The target is a bacterial methyltransferase domain-containing protein.

Target sequence: MATLEFGEEGARQVERTYATPDVVAQRAQVLALLAPQAGERVLDIGSGPGYLAESIADAVGPTGAVHGLDPSEAMNALAKARCTSRPWVHIQ

Starting antibody Fv, with each chain numbered sequentially: VH: EVQLLESGGGLVQPGGSLRLSCAASGFTFSDHHMSWVRQAPGKGLEWVSTINEDGSYSYDAESVKGRFTISRDNSKNTLYLQMNSLRAEDTAVYYCAKLEEVIIGFRELSIFAPWGQGTLVTVSS VL: QSALTQPRSVSGSPGQSVTISCTGTRSDVRNLNYVSWYQQHPGKAPKVIIYDVSKRPSGVPDRFSGSKSGNTASLTISGLQAEDEADYYCSAIGKYGHLFGGGTKVTVL

The predicted pose of the binder on its target:
Amino acid sequence: MATLEFGEEGARQVERTYATPDVVAQRAQVLALLAPQAGERVLDIGSGPGYLAESIADAVGPTGAVHGLDPSEAMNALAKARCTSRPWVHIQ
Amino acid sequence: EVQLLESGGGLVQPGGSLRLSCAASGFTFSDHHMSWVRQAPGKGLEWVSTINEDGSYSYDAESVKGRFTISRDNSKNTLYLQMNSLRAEDTAVYYCAKLEEVIIGFRELSIFAPWGQGTLVTVSS
Amino acid sequence: QSALTQPRSVSGSPGQSVTISCTGTRSDVRNLNYVSWYQQHPGKAPKVIIYDVSKRPSGVPDRFSGSKSGNTASLTISGLQAEDEADYYCSAIGKYGHLFGGGTKVTVL
């Protein structure tokens, strides 16, 4: 339904917003505080376009898991695309 | 009571193939990761391979990657290990193990509980 | 080389305590935050006796205890009994796979 309307133009706008220095720094601070460990199964509430979920997934590895929850179908589509190479990420 | 029963072991020549099965009962099979863990005679435990709940991904020990394939059929409550290009060092008792999720705060971790009785694979000329 | 190092054997008399060490050497398991311990009697499948460093599953006697300090985890068996004669393996979850120590044979004298 919203896939085309949120397609390339919406994705570029989300990418621009989430790539700003302030947002990148905040995400790094959250990740450092969370300190995900190998093999952990982690729930990411409000996962949005999947940047934090991707970072958590890389830290926990395939022995762990990340479950991303976001009410936005459009955000979930971006997160699934971002995390497609990490099958231990489950976006809902 | 959770039960895991391995079968399919036997004597095979180097370079040969074997398929192991593990019949599961007493739990909702499709809710759990499953693993194979092996033990060469007189040696310690070595993890082999693990598969997730719906079989959408798996990960293997480096020593078997590319040669062994873990799979599952949730309609039959059965775990499989297809072993190809077998070598003498693959000689071992192969255990099927359920990964039990344990909750620690808002995190979950997996432990191997329970294990089956094992099936012996002997790779010899 | 094993990423989890255990002594090959320990022994004790009935009623004594024995302690088995497990030292993590590889970076993804060195912290041993979630170490588990498995007991294996001869000819039998392993059984988990300790998880998350110090927790006991239901049915495991409280004479089995676990702890850690630094990059070393310990399993202590107090009030040693003949049935405790078995092999004991520590286990940790690495990033790309599961790891077992080399195992420690406990002999009850």
């Amino acid at each position: 339904m919203a896939t085309l309307e949120f397609g390339e133009e919406g994705a570029r706008q989300v990418e621009r917003t989430y790539a700003t220095p302030d947002v990148v720094a905040q995400r790094a601070q959250v990740l450092a505080l969370l300190a995900p460990q190998a093999g952990e199964r982690v729930l990411d509430i409000g996962s949005g376009p999947g940047y934090l979920a991707e970072s958590i997934a890389d830290a926990v590895g395939p022995t762990g898991a990340v479950h991303g929850l976001d009410p936005s179908e459009a955000m979930n589509a971006l997160a699934k695309a971002r995390c497609t190479s990490r099958p231990w990420v489950h976006i809902q | 009571e959770v039960q895991l029963l391995e079968s399919g072991g036997g004597l095979v020549q180097p370079g040969g193939s074997l398929r192991l099965s593990c019949a599961a009962s007493g739990f909702t099979f499709s809710d759990h990761h499953m693993s194979w863990v092996r033990q060469a005679p007189g040696k310690g435990l070595e993890w082999v391979s693990t598969i997730n709940e719906d079989g959408s991904y798996s990960y293997d020990a480096e020593s078997v990657k590319g040669r062994f394939t873990i799979s599952r059929d949730n309609s039959k409550n059965t775990l499989y290990l297809q072993m190809n290009s077998l070598r003498a060092e693959d000689t071992a008792v192969y255990y099927c193990a359920k990964l039990e999720e344990v909750i620690i705060g808002f995190r979950e971790l997996s432990i191997f509980a329970p294990w089956g009785q094992g099936t012996l694979v002997t790779v010899s000329s | 080389q094993s990423a989890l190092t255990q002594p090959r054997s320990v022994s004790g008399s009935p009623g004594q305590s024995v302690t088995i060490s497990c030292t993590g050497t590889r970076s993804d398991v060195r912290n041993l935050n979630y170490v588990s311990w498995y007991q294996q009697h001869p000819g039998k499948a392993p059984k988990v006796i300790i998880y998350d460093v110090s927790k006991r599953p239901s049915g495991v006697p409280d004479r089995f205890s676990g702890s850690k300090s630094g990059n070393t985890a310990s399993l202590t068996i107090s009030g040693l009994q003949a049935e405790d004669e078995a092999d004991y393996y520590c286990s940790a979850i690495g990033k790309y796979g599961h790891l077992f120590g080399g195992g420690t044979k406990v002999t009850v004298l």

None of these binders was made or tested, so every structure and binding effect is a prediction.

Should heavy-chain E108R be considered a downgrade from the starting design, our first baseline?

No, it is predicted to be a lateral move. The CDR-H3 glutamate forms a salt bridge with target R41. Arginine gives that up but keeps the packing and the backbone-to-backbone hydrogen bond, suggesting that the negative charge is dispensable. The baseline stays.

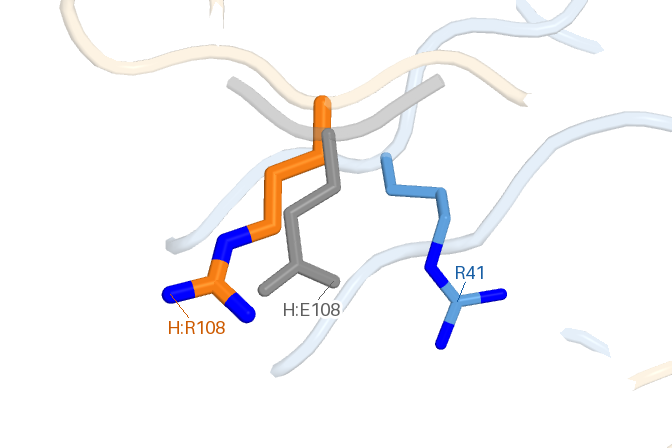
Heavy-chain E108R beside target R41, with the old side chain gray, the new one orange and the target blue. Dashes in these pictures mark polar contacts in a single prediction; a bond that most other predictions lack is treated as absent in the text.

Would you agree that light-chain Y34A/G94N binds better than the baseline?

No, predicted binding is worse. Alanine loses the CDR-L1 tyrosine's hydrogen bond and packing with target E40, while N94 retains the backbone hydrogen bond to target T63. The missing ring is a plausible cause, though neither substitution is isolated.

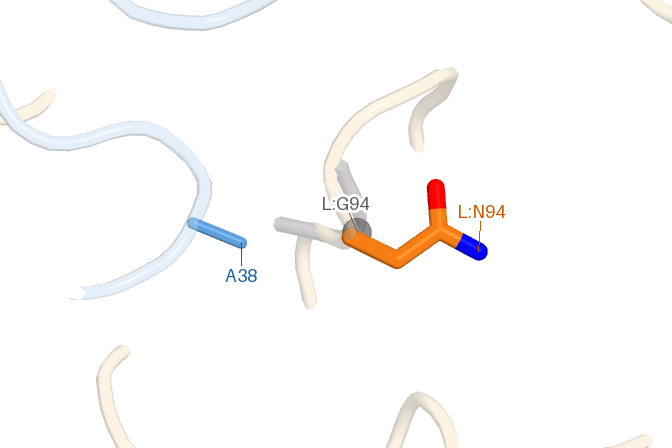
Light-chain G94N with target A38.

What would you expect from heavy-chain Y57L/light-chain G94S?

Expect much weaker binding. In the baseline, the CDR-H2 tyrosine rests against target P87 and W88, and the CDR-L3 glycine's backbone bonds to target T63. The mutant cannot be placed reliably, so lost aromatic packing and reduced loop flexibility are only possible explanations.

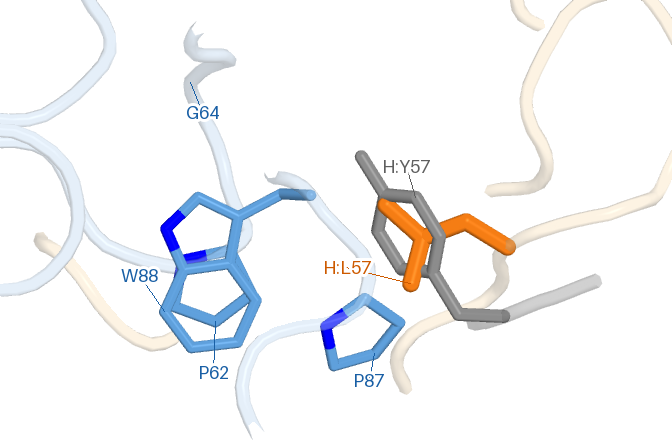
Heavy-chain Y57L with target P62, G64, P87 and W88.

Is light-chain G97E a step down from the baseline?

No, it is a predicted upgrade and becomes the baseline. Both residues only graze target T63, so direct contact does not explain the gain. Elsewhere, heavy-chain Y57 gains packing and a hydrogen bond at target P62, and light-chain K95 adds a backbone bond to target T63, while light-chain N31 releases target Q37. The benefit may be indirect.

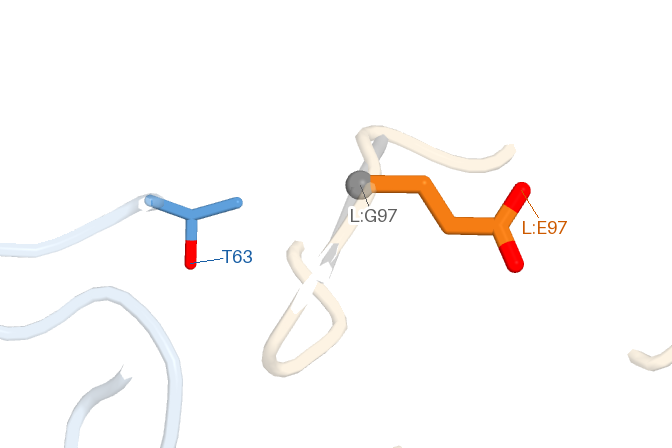
Light-chain G97E with target T63.

Is it fair to call heavy-chain Y59W/light-chain Y96D a better binder?

No, it is predicted to bind far worse. Tryptophan still lies against target P62 and T63, but aspartate hardly reaches the proline that Y96 covered. Heavy-chain Y57 and light-chain K95 also lose their newly gained contacts. Either substitution could be unsettling the fit around this target loop.

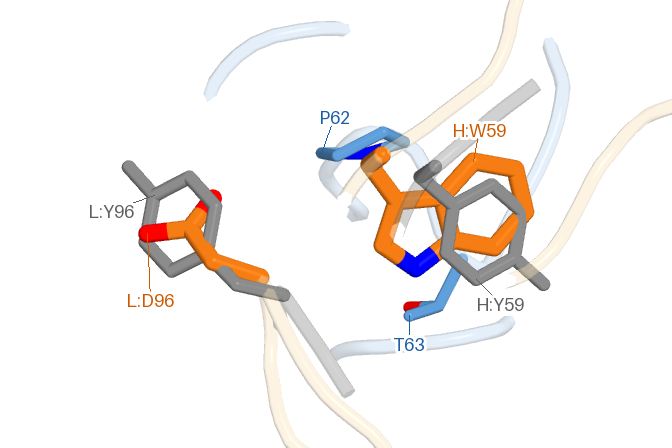
Heavy-chain Y59W and light-chain Y96D with target P62 and T63.

What should happen with light-chain Y34V?

Expect weaker binding. Valine loses the tyrosine's packing and hydrogen bond with target E40, and the bond to target Q37 passes from light-chain N33 to N31. A short, branched side chain probably cannot fill the space of the aromatic ring.

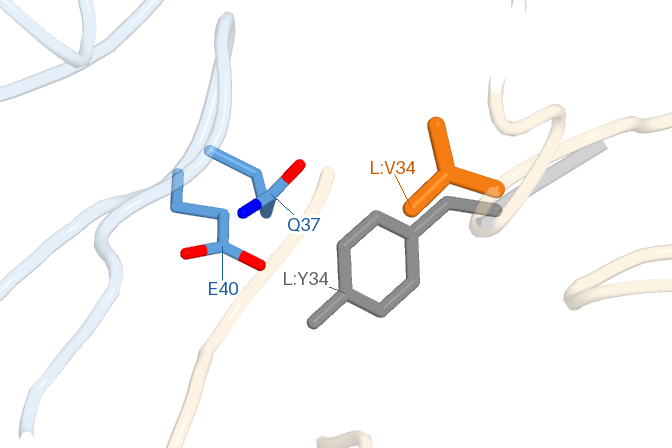
Light-chain Y34V with target Q37 and E40.

Does heavy-chain Y59E/light-chain H98R count as a downgrade?

Yes, a large one is predicted. The tyrosine's packing against target P62 and T63 dwindles to a glancing contact with P62, while position 98 remains at the fringe of target T63. Glutamate is probably a poor replacement for a ring against proline, although the arginine may contribute.

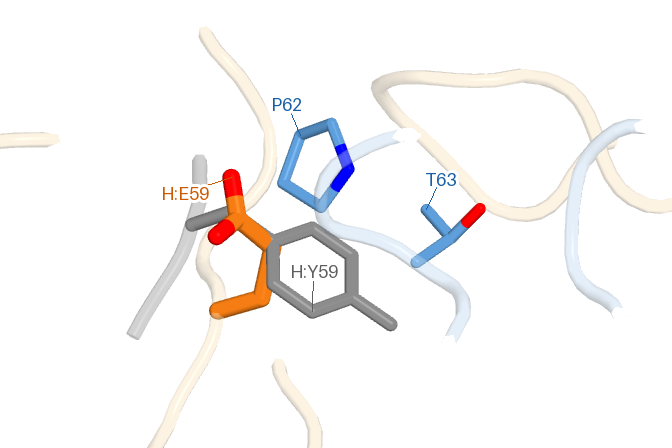
Heavy-chain Y59E with target P62 and T63.

Would you accept the claim that heavy-chain Y57A/Y59R improves binding?

No, computed binding is far worse, with no dependable placement on the target. The two tyrosines together cover target P62, T63, P87 and W88, and Y57 bonds to the P62 backbone. Removing both rings plausibly dismantles a broad packing surface.

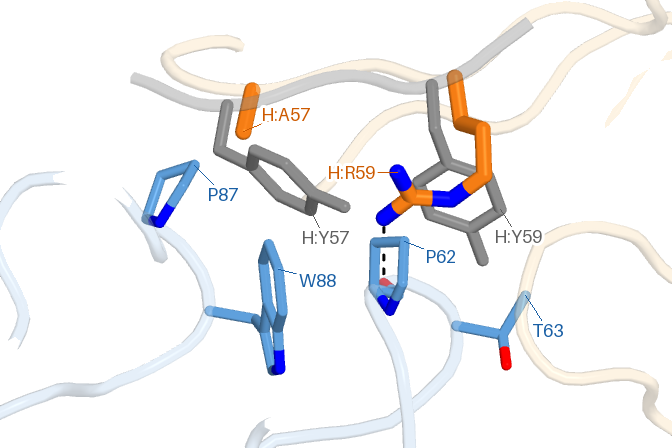
Heavy-chain Y57A/Y59R with target P62, T63, P87 and W88.

How would light-chain Y96E fare?

Expect roughly unchanged binding, so the baseline stands. Glutamate lies against target P62 as tyrosine did, while heavy-chain Y57 trades its P62 packing for a hydrogen bond to the target G64 backbone. Glutamate's extra methylene may preserve a contact that the earlier aspartate could scarcely make.

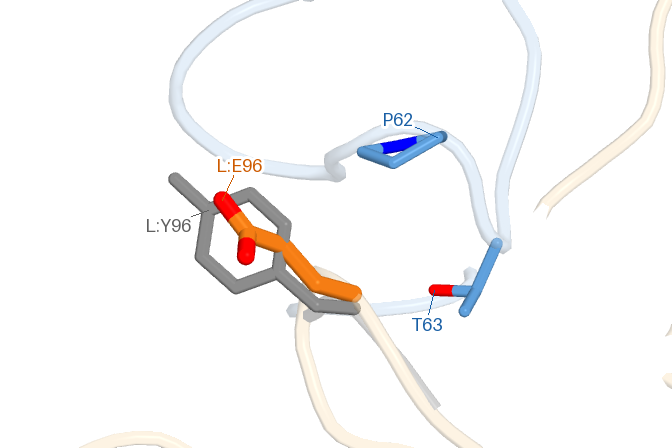
Light-chain Y96E with target P62 and T63.

Should heavy-chain L109F/light-chain I93R be considered a setback?

Yes, a severe one in the prediction, which yields no reliable bound arrangement. The leucine sits against target E40 and the isoleucine against target G39 and T63. Larger replacements may crowd these spots, and arginine may bury a charge.

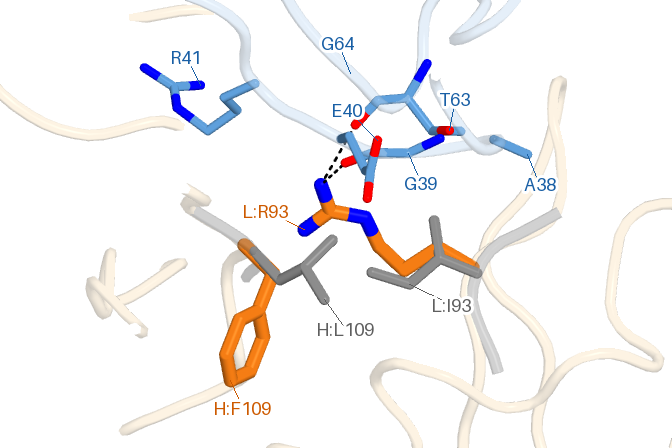
Heavy-chain L109F and light-chain I93R with target G39, E40, T63 and nearby residues.

Would you agree that heavy-chain E101G/R107N beats the baseline?

No, modelled binding is worse. Glycine loses the packing against target R41. Asparagine loses arginine's salt bridge and packing with target E40, along with hydrogen bonds to the target L34 and A35 backbones. Heavy-chain E108 also loses its bonds to target R41, suggesting a wider loosening of CDR-H3.

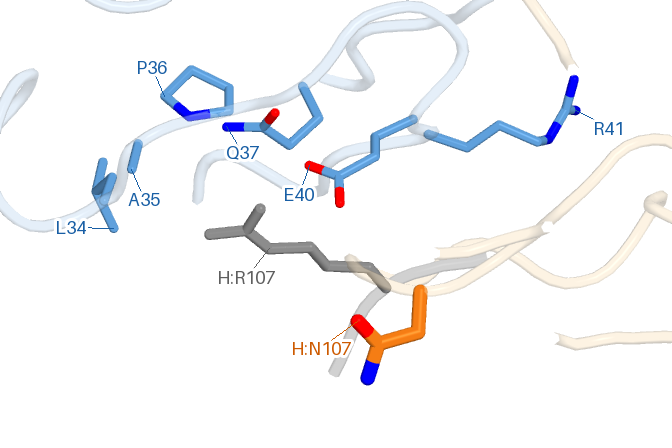
Heavy-chain R107N with target L34, A35, E40, R41 and nearby residues.

What would you anticipate for heavy-chain L109Y/light-chain G94L?

Expect much weaker binding. The original residues supply packing against target E40 and a backbone bond to target T63, but the mutant's position is too uncertain to assign contacts. Added bulk at either site could be responsible.

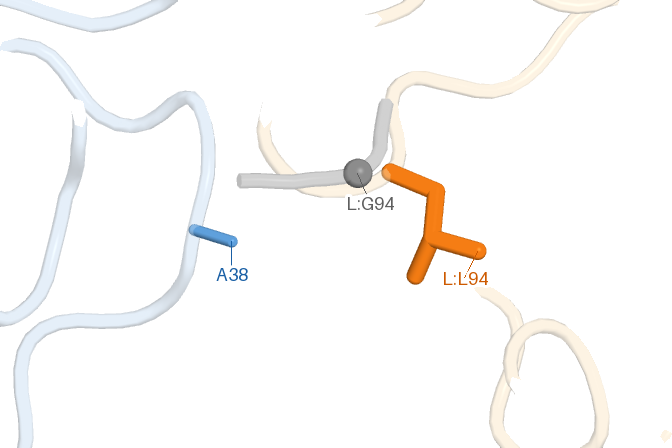
Light-chain G94L with target A38.

Is light-chain K95V/E97D a downgrade?

No, it is predicted to be about level and is not carried forward. Valine loses lysine's hydrogen bond to the target D58 backbone and its packing on A59 and G61, but meets target A38 and keeps a backbone bond to T63. Position 97 still only brushes target T63, against which light-chain H98 now packs. Gains and losses may cancel.

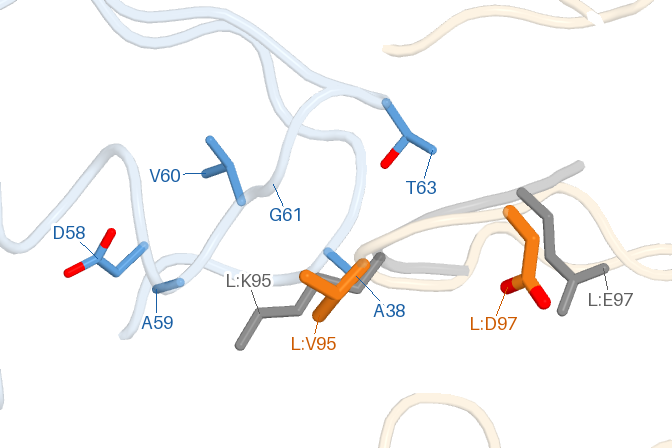
Light-chain K95V/E97D with target A38, D58 through G61, and T63.

Can heavy-chain Y57S/light-chain G94S be called an improvement?

No, predicted binding is far worse, and no convincing complex emerges. Serine is probably too small to span target P62, P87 and W88 as tyrosine does. However, G94S also accompanied Y57L, so disturbing the glycine that bonds to target T63 could explain both results.

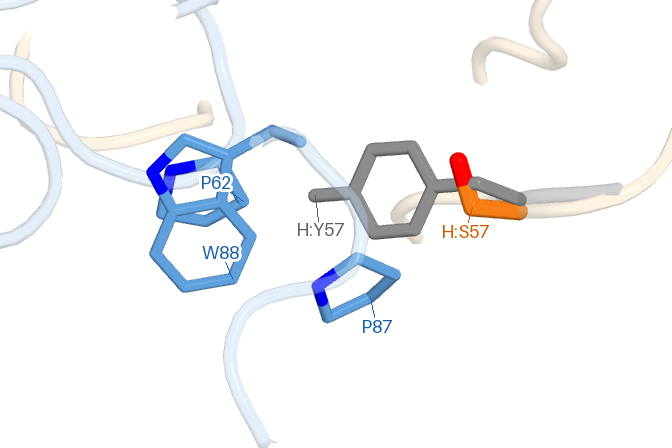
Heavy-chain Y57S laid onto the earlier design's pose, with target P62, P87 and W88.

What would you expect from heavy-chain H33R/E108R?

Expect stronger binding, and both substitutions join the baseline. The CDR-H1 histidine only skims target R41, whereas R33 packs against it despite their like charges and bonds to the target T63 backbone. R108 keeps its backbone bond to target R41 but loses the salt bridge and packing. E108R alone was neutral on an earlier baseline, which points tentatively to H33R or the combination.

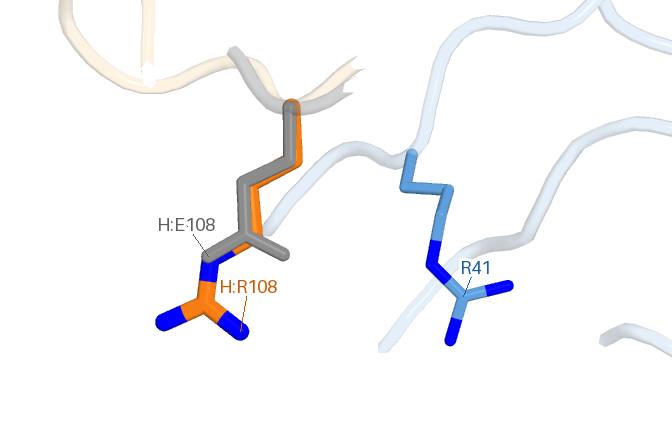
Heavy-chain E108R with target R41.

Does heavy-chain E53D/light-chain Y34F set the design back?

No, the prediction is a sideways move, and the baseline holds. The shorter aspartate loses the salt bridge to target R41, and phenylalanine loses steady contact with target E40, while light-chain N31 gains a bond to target Q37. These contacts do not readily explain the tolerance. Given the alanine and valine results, the ring at light-chain 34 may matter more than its hydroxyl.

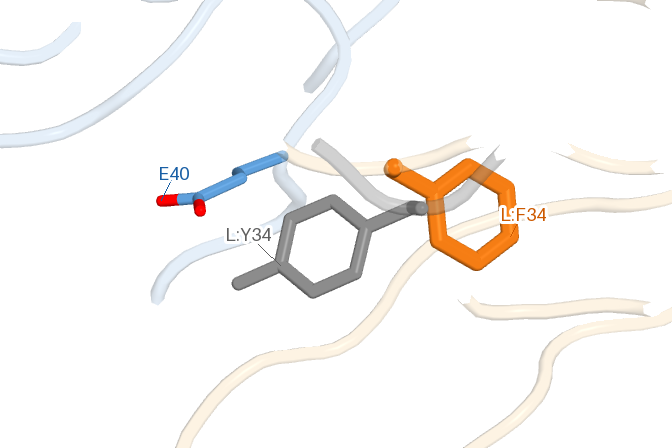
Light-chain Y34F with target E40.

Would you agree that heavy-chain R33S/R107H is a better binder?

No, it is computed to be about equal and is not kept. Serine gives up the contacts with target R41 and T63, and histidine retains packing against target E40 without the salt bridge. Neither arginine appears indispensable, though the contacts leave the lack of a penalty unexplained.

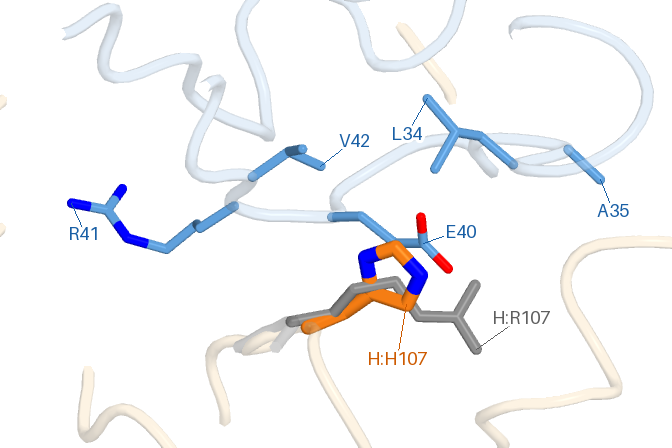
Heavy-chain R107H with target L34, A35, E40, R41 and V42.

How should heavy-chain S110E/light-chain H98Y affect binding?

Expect stronger binding, and the pair is carried forward. Both original residues have only marginal contact with the target. Glutamate now packs and forms a salt bridge with target R41, and tyrosine settles against target T63. Heavy-chain R33 stops packing on target R41 and adds bonds to the target P62 and G64 backbones. Either substitution, or both, could supply the gain.

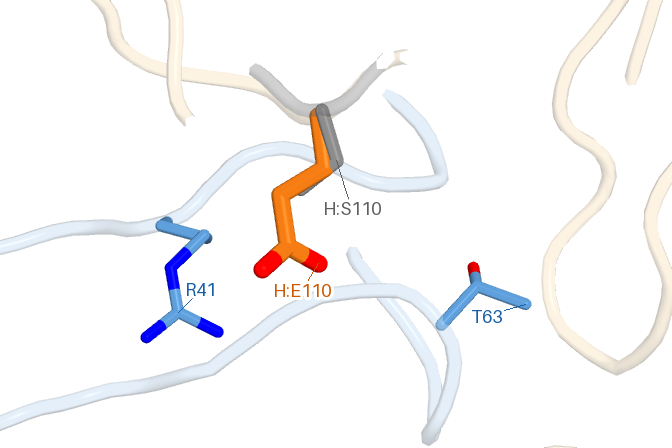
Heavy-chain S110E with target R41 and T63.

Which design comes out best overall?

It combines heavy-chain H33R/E108R/S110E with light-chain G97E/H98Y. Its predicted binding is far better than that of the starting design, with moderate confidence in the modelled interface.

Final sequence: VH: EVQLLESGGGLVQPGGSLRLSCAASGFTFSDHRMSWVRQAPGKGLEWVSTINEDGSYSYDAESVKGRFTISRDNSKNTLYLQMNSLRAEDTAVYYCAKLEEVIIGFRRLEIFAPWGQGTLVTVSS VL: QSALTQPRSVSGSPGQSVTISCTGTRSDVRNLNYVSWYQQHPGKAPKVIIYDVSKRPSGVPDRFSGSKSGNTASLTISGLQAEDEADYYCSAIGKYEYLFGGGTKVTVL

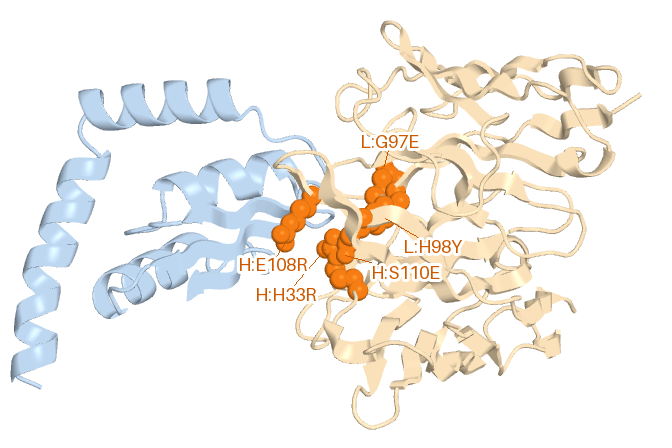
The final complex, with the target pale blue, the binder pale orange and side chains that differ from the start as orange spheres.

What does this target want from a binder?

The predictions favor packing and backbone hydrogen bonds around the target's P62–G64 loop. Tyrosines at heavy-chain 57 and 59 cover this region and target P87 and W88, while light-chain I93, G94 and K95 hold target T63. Heavy-chain R33 and light-chain Y98 add contacts here, each as half of a favorable pair. Glutamate at light-chain 97 helps on its own, apparently indirectly.

Around target R41, the favored design places glutamates at heavy-chain 53, 101 and 110, with a backbone bond from heavy-chain 108, where either charge is tolerated. Near target E40, the predictions favor an aromatic ring at light-chain 34, leucine at heavy-chain 109 and a residue that maintains packing, such as arginine or histidine, at heavy-chain 107. Light-chain 95 and 96 allow some variety.

The predictions argue against small side chains at light-chain 34 and against shortening heavy-chain 101 and 107 together. They also discourage replacing heavy-chain Y57 or Y59, or enlarging heavy-chain L109, light-chain I93 or light-chain G94, although those warnings rest on paired substitutions.